# A nanobody against a head-tail adaptor protein, swap by swap

A lysine projects from one strand of the head-tail adaptor protein, where a tyrosine and an aspartate from separate loops of the starting nanobody meet it. The surrounding site is made mostly of strands, with a neighbouring loop. All structures and outcomes here come from computer prediction, with nothing measured in the lab.

Target sequence: MRAGLLREILVFEELQSVTSPSGAVKKEYAKVYTCKGYKKKLSPIRDANGINAMEEFTGNTLVFQMRYHPVINEKQRVLYQGYYYSISLLDRQISDNTYLVTLLKINT

Starting nanobody: EVQLVESGGGLVQPGGSLTLSCAASGSISNIYRLAWYRQAPGKKRELVAGILKLGRKNYMDSVKGRFTISRDNAKNSVYLQMNSLRAEDTAVYYCTAIIDRGDDDESVEYWGQGTLVTVSS

Predicted starting complex, target first:
């Protein structure tokens, strides 16, 4: 895998408490980390003809490889190309110190 | 060209208190997280406490109720108030900051030089 493949911009946001000037507390998402990732093609599946390919085609499920960083956790949301995604799986690969991250599009 | 400068380390007796300070300087657009890590001799570096841009805090379990992290956004500074210190708190404490550099979309994590805290009877 070429080192230059980490080209997709992922913005990680975490729900944080904000105190208003009046003293009221509310929760807002705010950026905590931005990194580059490599968008993975979903693996072929021999028994589910097109199921994973249909999810990838619709853009609902995305998989990225990125460098590990300890600030990233599965409670965060990800902004990618104008859409927000939840983190379904955050899988650390010890051998090369990366995350393999599965994102599910957040539909409202 | 971002620098983190820690201060406030030293020798203290068990049960005593100490305040660590860290100031970030240089070309800074935004600091998304300030944190304290520590490393004792022969041990792995561990996250002690962190504080996010809007004030959300986190602590390792062994320091909850004893340590308090705070930040001053106007001074780009973070503080660690350490109370009820124990021998096992002896370590070099490092300040870190996650910052946008302003010329790339990636965040960068900067580290200070460390300040030694020794808790001995």

Residues are numbered sequentially along each chain, not by an antibody scheme. Each step makes one swap in the incumbent, the best design so far, and is judged against it.

## CDR1 and CDR2 on the target's strands

Q: How would binding to the target shift if the binder took on p.Tyr32Trp?

A: It would probably not shift, so the starting design remains the incumbent. In CDR1, Tyr32 lies against target Lys31 and Val32 and hydrogen-bonds to the lysine. Tryptophan keeps the packing without that bond, while binder Arg56 and Asp100 gain contact with target Glu14 and Lys31, respectively. These changes may offset one another.

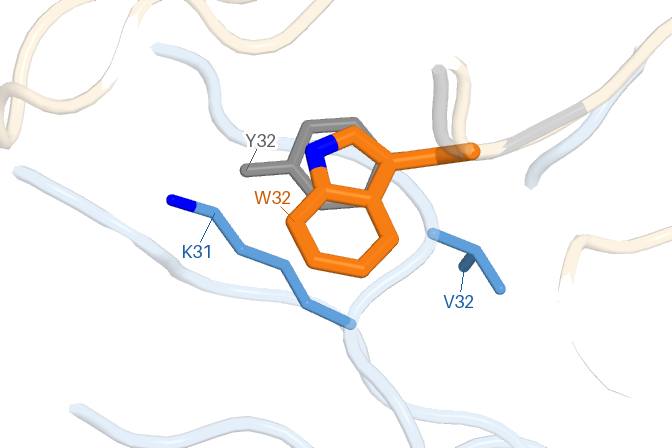
The swap p.Tyr32Trp, with the old side chain in gray, the new one in orange, and target Lys31 and Val32 in blue. Here and below, any dashes link polar atoms that lie close in one sampled model; some don't hold up in repeat predictions, and the text doesn't count them.

Q: How would you characterise the impact of p.Leu52Tyr on the bound state?

A: The bound state is predicted to be greatly destabilised. Leu52 in CDR2 rests on target Gln16 and Val32, whereas the tyrosine variant has no reliable bound pose. A long, rigid ring may not fit the space that leucine fills.

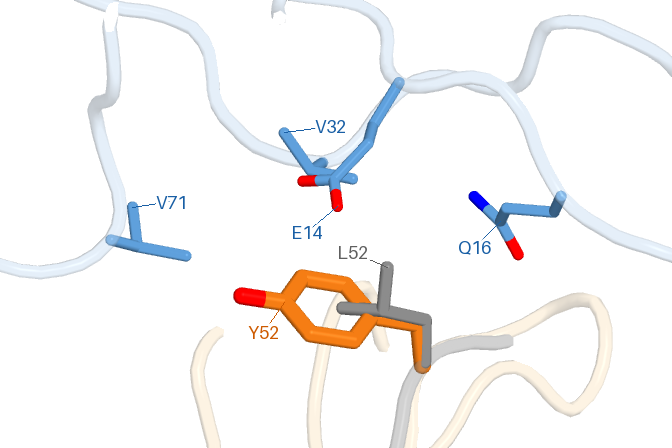
The p.Leu52Tyr variant laid onto the incumbent's pose, beside target Glu14, Gln16, Val32 and Val71.

## CDR3 along target Tyr33 to Lys36

Q: Consider p.Ser107Leu. Does it raise, lower, or preserve binding to the target?

A: It lowers predicted binding sharply. Binder Ser107 sits against target Tyr33, pairs backbone to backbone with target Thr34, and offers its hydroxyl to that same residue's backbone. Leucine lacks the hydroxyl and probably crowds this close approach; the variant cannot be placed with confidence.

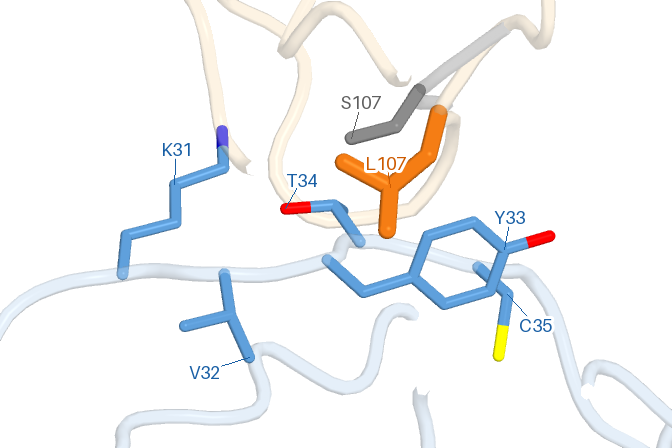
The p.Ser107Leu variant overlaid on the incumbent's pose, along target Lys31 to Cys35.

Q: Could you let me know whether p.Glu106Tyr is likely to hurt the interaction with the target?

A: Yes, it likely hurts it. Binder Glu106 runs alongside target Cys35 and Lys36 and forms a salt bridge with target Arg67. The tyrosine variant's position is uncertain, but the lost negative charge and added bulk are both plausible causes.

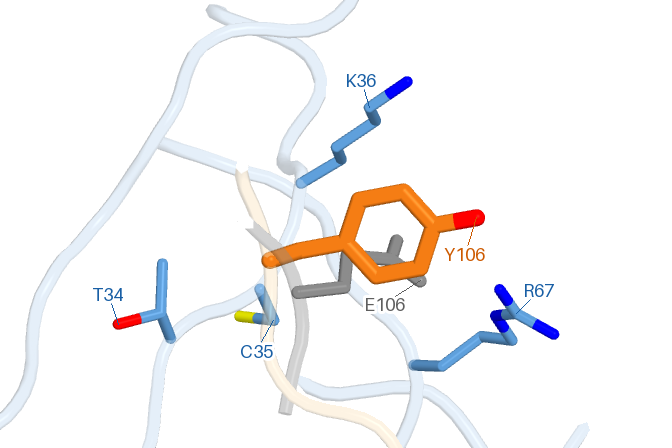
A view of p.Glu106Tyr with target Thr34, Cys35, Lys36 and Arg67.

Q: Does p.Ser107Gly make the binder stick better to the target?

A: No, predicted binding is much worse, and no dependable pose emerges. Glycine could in principle keep serine's backbone pairing with target Thr34, but it removes the hydroxyl and loosens the loop. Being small is apparently not enough here.

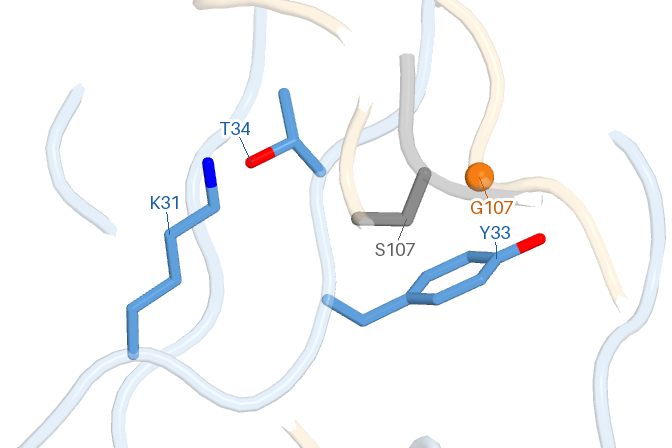
The p.Ser107Gly variant set onto the incumbent's pose, with target Lys31, Tyr33 and Thr34.

## CDR2 around target Gln16

Q: If we introduced p.Gly55Ala, should we expect the binder to improve?

A: No, expect a decline. Binder Gly55 only grazes target Gln16, and the alanine variant has no trustworthy pose, so contacts explain little. Glycine may allow a backbone turn that alanine resists.

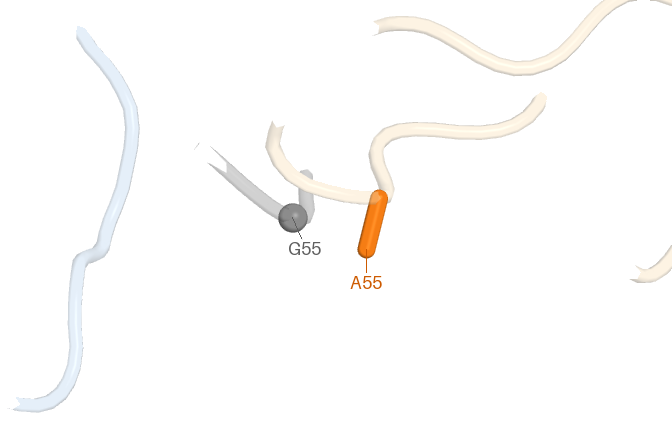
A view of p.Gly55Ala, with no target residue near enough to draw.

Q: How would binding shift if the binder took on p.Leu54Phe?

A: It would likely weaken a great deal. Binder Leu54 nestles against target Gln16, Val18 and Ala30, and its backbone hydrogen-bonds to the glutamine. With phenylalanine the bound arrangement becomes uncertain. Both side chains are hydrophobic, so the ring's size or shape is the likelier problem.

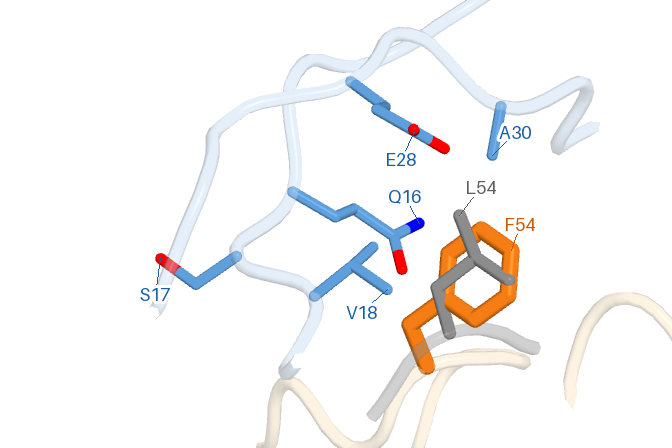
The swap p.Leu54Phe among target Gln16, Ser17, Val18, Glu28 and Ala30.

Q: How would you characterise the effect of p.Leu52Gly on the bound state?

A: The modelled bound state is strongly destabilised, with no convincing pose. Glycine removes the side chain that covers target Gln16 and Val32. Since tyrosine also fares badly, this position seems to need a nonpolar group of about leucine's size.

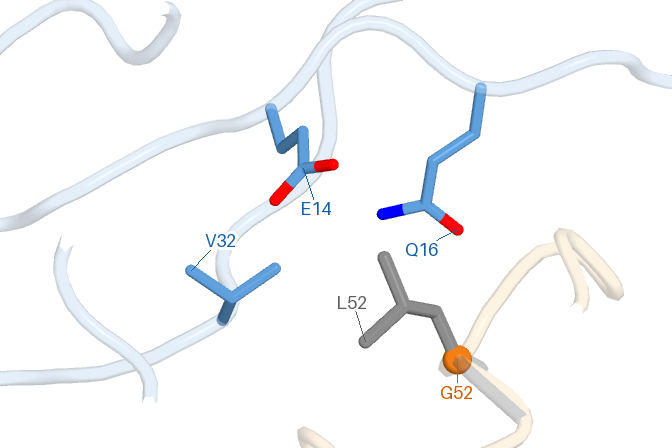
The p.Leu52Gly variant laid onto the incumbent's pose, near target Glu14, Gln16 and Val32.

## The CDR3 and CDR2 edges of the interface

Q: Consider p.Asp105Glu. Does it raise, lower, or preserve binding?

A: It raises predicted binding, and this variant becomes the incumbent. In CDR3, Asp105 leans on target Ile9, whereas the longer glutamate merely brushes target Thr34. Nearby, binder Asp103 gains a salt bridge to target Lys31. The benefit may therefore come from how the loop settles, since the glutamate itself touches so little.

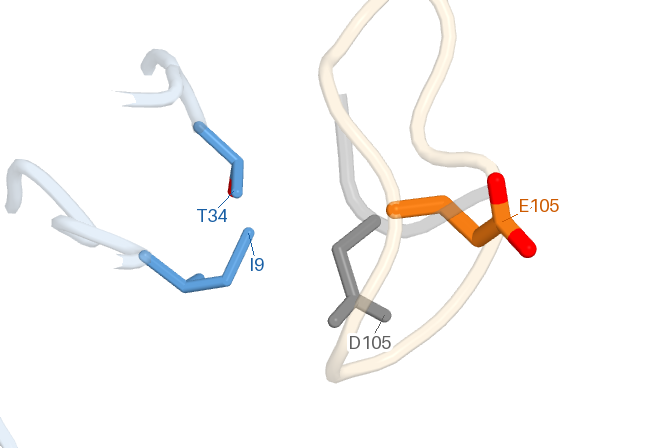
A close-up of p.Asp105Glu with target Ile9 and Thr34.

Q: Is p.Leu54Gln likely to hurt the interaction with the target?

A: No, the interaction probably stays about the same, and leucine is retained. In this incumbent, Leu54 contacts target Gln16, Val18, Glu28 and Ala30, with a backbone hydrogen bond to Gln16. The new glutamine engages only Gln16, by packing and hydrogen bonding. A flexible polar side chain can apparently stand in for the broader contact.

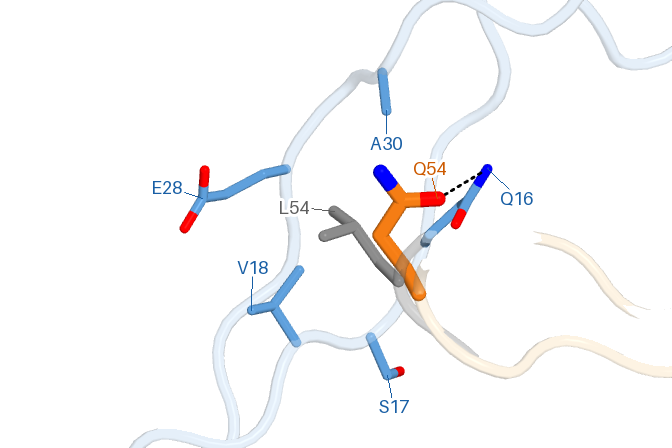
The swap p.Leu54Gln beside target Gln16, Ser17, Val18, Glu28 and Ala30.

## The patch at target Tyr33, His69 and Val71

Q: In your view, does p.Ile98Leu make the binder stick better?

A: Yes, it improves predicted binding and is carried forward. At the base of CDR3, both isomers contact target Tyr33, His69 and Val71. Moving the branch away from the backbone may let the binder seat better: its Tyr32 gains a hydrogen bond to target Lys31 and its framework Leu47 meets target Pro70, although its Leu54 loses the backbone bond to target Gln16.

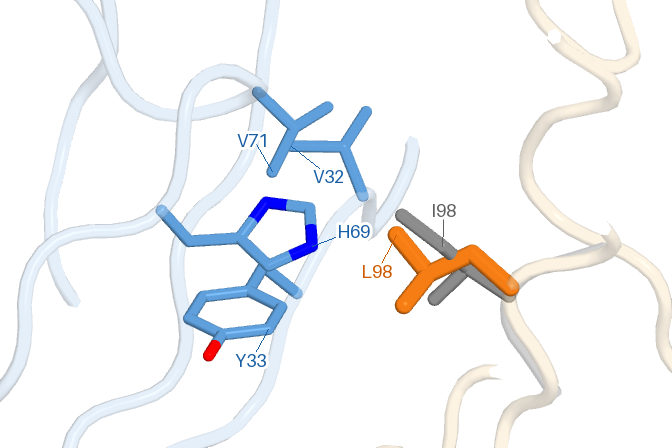
A view of p.Ile98Leu against target Val32, Tyr33, His69 and Val71.

Q: If we introduced p.Leu98Tyr, should we expect an improvement?

A: No, expect a steep decline. Leucine fits against target Tyr33, His69 and Val71, but the tyrosine variant cannot be reliably positioned. A patch that accepts isoleucine and leucine may have no room for a ring with a polar tip.

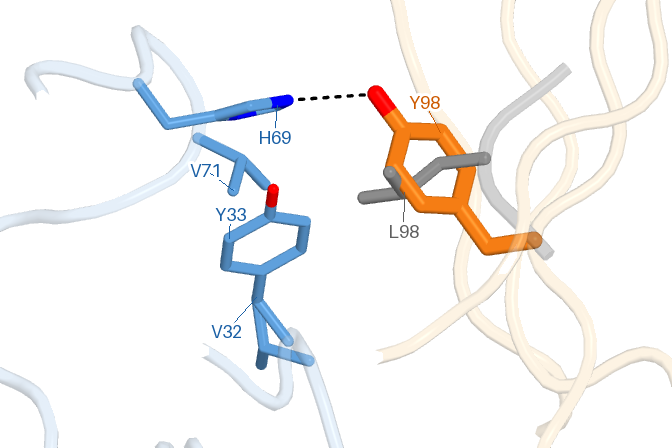
A close-up of p.Leu98Tyr with target Val32, Tyr33, His69 and Val71.

## The strands bearing target Gln16 and Lys31

Q: How would binding shift with p.Leu54Thr?

A: It would likely weaken greatly. Binder Leu54 now rests only on target Gln16, as does threonine, so the local contacts do not explain the drop. Farther away, binder Leu98 loses touch with target Val71. Threonine branches next to the backbone, unlike leucine or glutamine, and may alter how the binder sits.

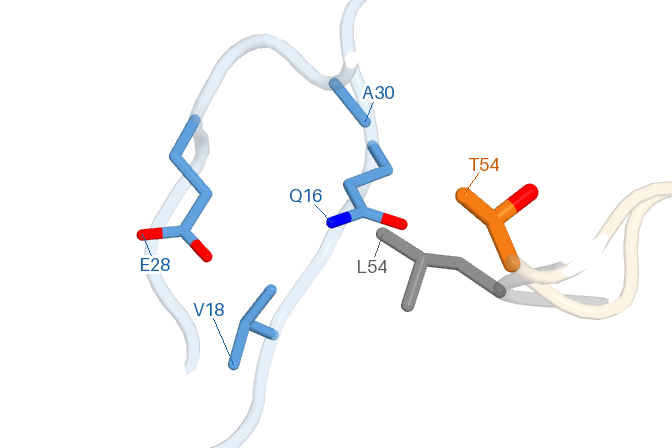
The swap p.Leu54Thr near target Gln16, Val18, Glu28 and Ala30.

Q: How would you describe the impact of p.Gly102Phe on the bound state?

A: The bound state is predicted to be destabilised. Gly102 in CDR3 lightly touches target Lys31, and phenylalanine finds no lasting partner. The swap may cost useful backbone freedom while leaving a hydrophobic ring exposed.

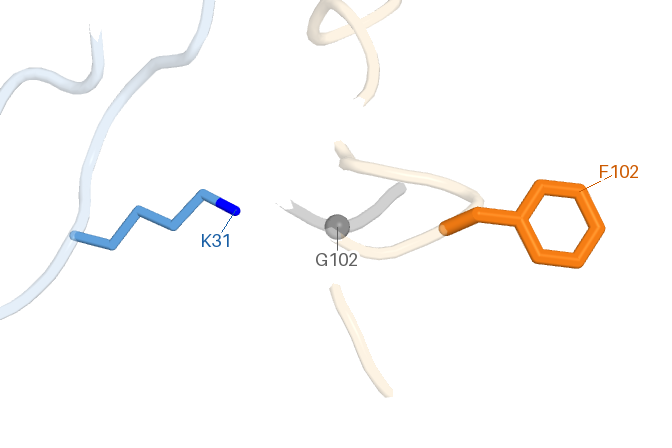
A view of p.Gly102Phe with target Lys31.

Q: Consider p.Ser107Asp. Is binding raised, lowered, or preserved?

A: Computed binding is lowered severely, with no credible pose. Serine's hydroxyl can donate a hydrogen bond to the backbone of target Thr34, while aspartate ordinarily cannot, and it brings a charge close to target Tyr33. Leucine, glycine and aspartate all lack that hydroxyl, which suggests it matters.

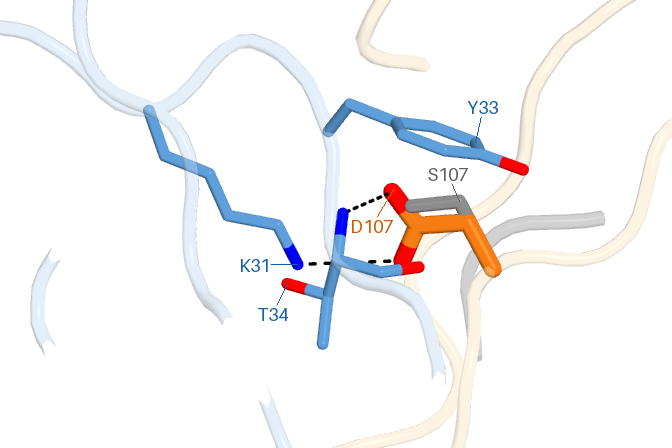
The swap p.Ser107Asp alongside target Lys31, Tyr33 and Thr34.

Q: Could you tell me whether p.Arg56His is likely to hurt the interaction?

A: Yes, it likely does. Arg56 in CDR2 forms a salt bridge with target Glu14, but the shorter, mostly neutral histidine lies against target Gln16 instead. Binder Leu54 recovers its backbone bond to Gln16 and its contact with target Ala30, while binder Tyr32 loses its bond to target Lys31. The gains seem too small to replace the charge pair.

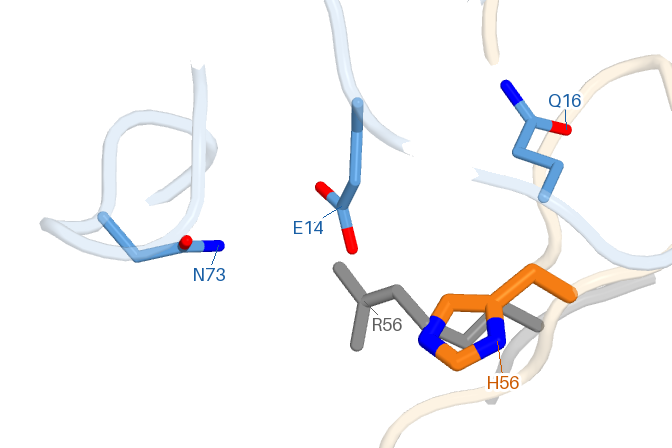
A close-up of p.Arg56His with target Glu14, Gln16 and Asn73.

## CDR1 and CDR3 near target Lys31 and Thr34

Q: Does p.Tyr32Leu make the binder hold the target better?

A: Yes, predicted binding improves, and the swap joins the incumbent. Leucine keeps the packing against target Lys31 and Val32 and gives up tyrosine's hydrogen bond to the lysine. Tryptophan also drops that bond without penalty, so it looks dispensable. The contacts do not explain the gain, though a compact aliphatic group may fit better than either ring.

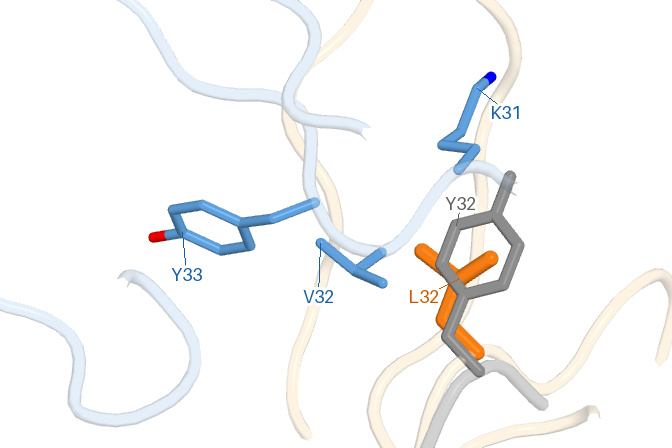
The swap p.Tyr32Leu against target Lys31, Val32 and Tyr33.

Q: If we introduced p.Glu105Tyr, should we expect the binder to improve?

A: No, expect no meaningful change, and glutamate stays. Both side chains only skim target Thr34. Negative charge thus seems unnecessary here, and glutamate's earlier advantage may owe more to the removal of aspartate.

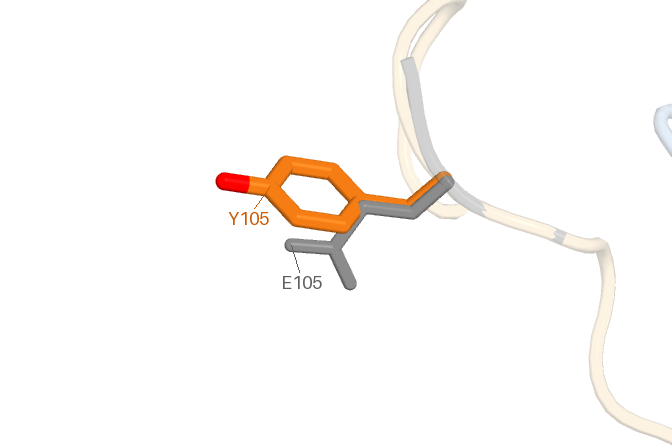
A view of p.Glu105Tyr, with no target residue close enough to show.

Q: How would binding shift if the binder took on p.Asp103Val?

A: It would probably not shift, so the incumbent stands. Binder Asp103 touches target Val11 and forms a salt bridge with target Lys31, while valine makes no consistent contact. Binder Asp100 also pairs with that lysine, perhaps making the bridge redundant. This casts doubt on the bridge as the reason p.Asp105Glu helps.

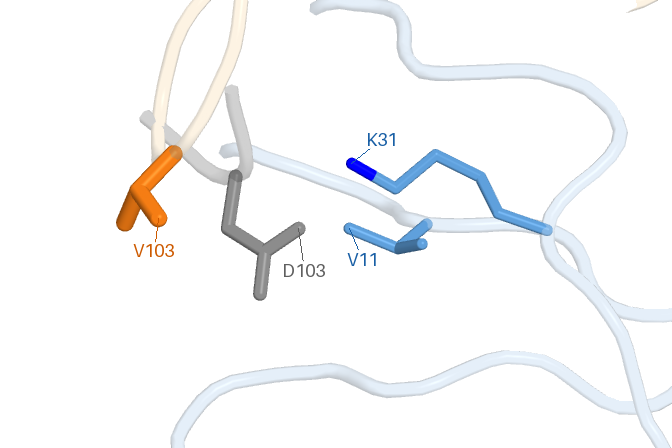
A close-up of p.Asp103Val with target Val11 and Lys31.

## The whole interface

The best design overall is p.Tyr32Leu + p.Ile98Leu + p.Asp105Glu. It is predicted to bind far better than the starting nanobody, and its interface is modelled with confidence.

Final sequence: EVQLVESGGGLVQPGGSLTLSCAASGSISNILRLAWYRQAPGKKRELVAGILKLGRKNYMDSVKGRFTISRDNAKNSVYLQMNSLRAEDTAVYYCTALIDRGDDEESVEYWGQGTLVTVSS

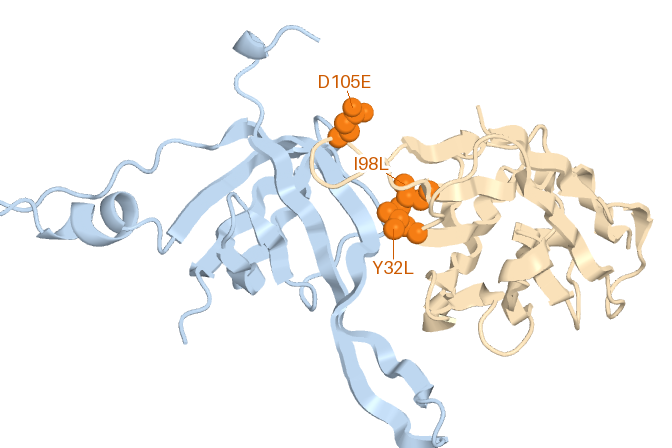
The whole final complex, with the target in pale blue, the binder in pale orange, and side chains that differ from the start as orange spheres.

## What this target wants from a binder

The predictions favor medium-sized aliphatic side chains over the target's nonpolar surfaces: binder Leu32 on target Lys31 and Val32, binder Leu52 on target Gln16 and Val32, and binder Leu98 on target Tyr33, His69 and Val71. Binder position 54 accepts leucine or glutamine beside target Gln16.

Among polar contacts, they favor keeping binder Ser107 against the backbone of target Thr34, binder Arg56 paired with target Glu14, and binder Glu106 along target Cys35 and Lys36, where it hydrogen-bonds to the lysine's backbone in the final design. Binder Asp100 and Glu109 engage target Lys31 and His69, respectively, though no step tests them. Binder positions 103 and 105 are more forgiving, with aspartate or valine serving at the former and glutamate or tyrosine at the latter.

In the binder, the predictions argue against tyrosine at 52, 98 or 106, glycine at 52, phenylalanine or threonine at 54, and histidine at 56. They also disfavor every replacement tried for Ser107, Gly55 and Gly102, even though those glycines scarcely meet the target.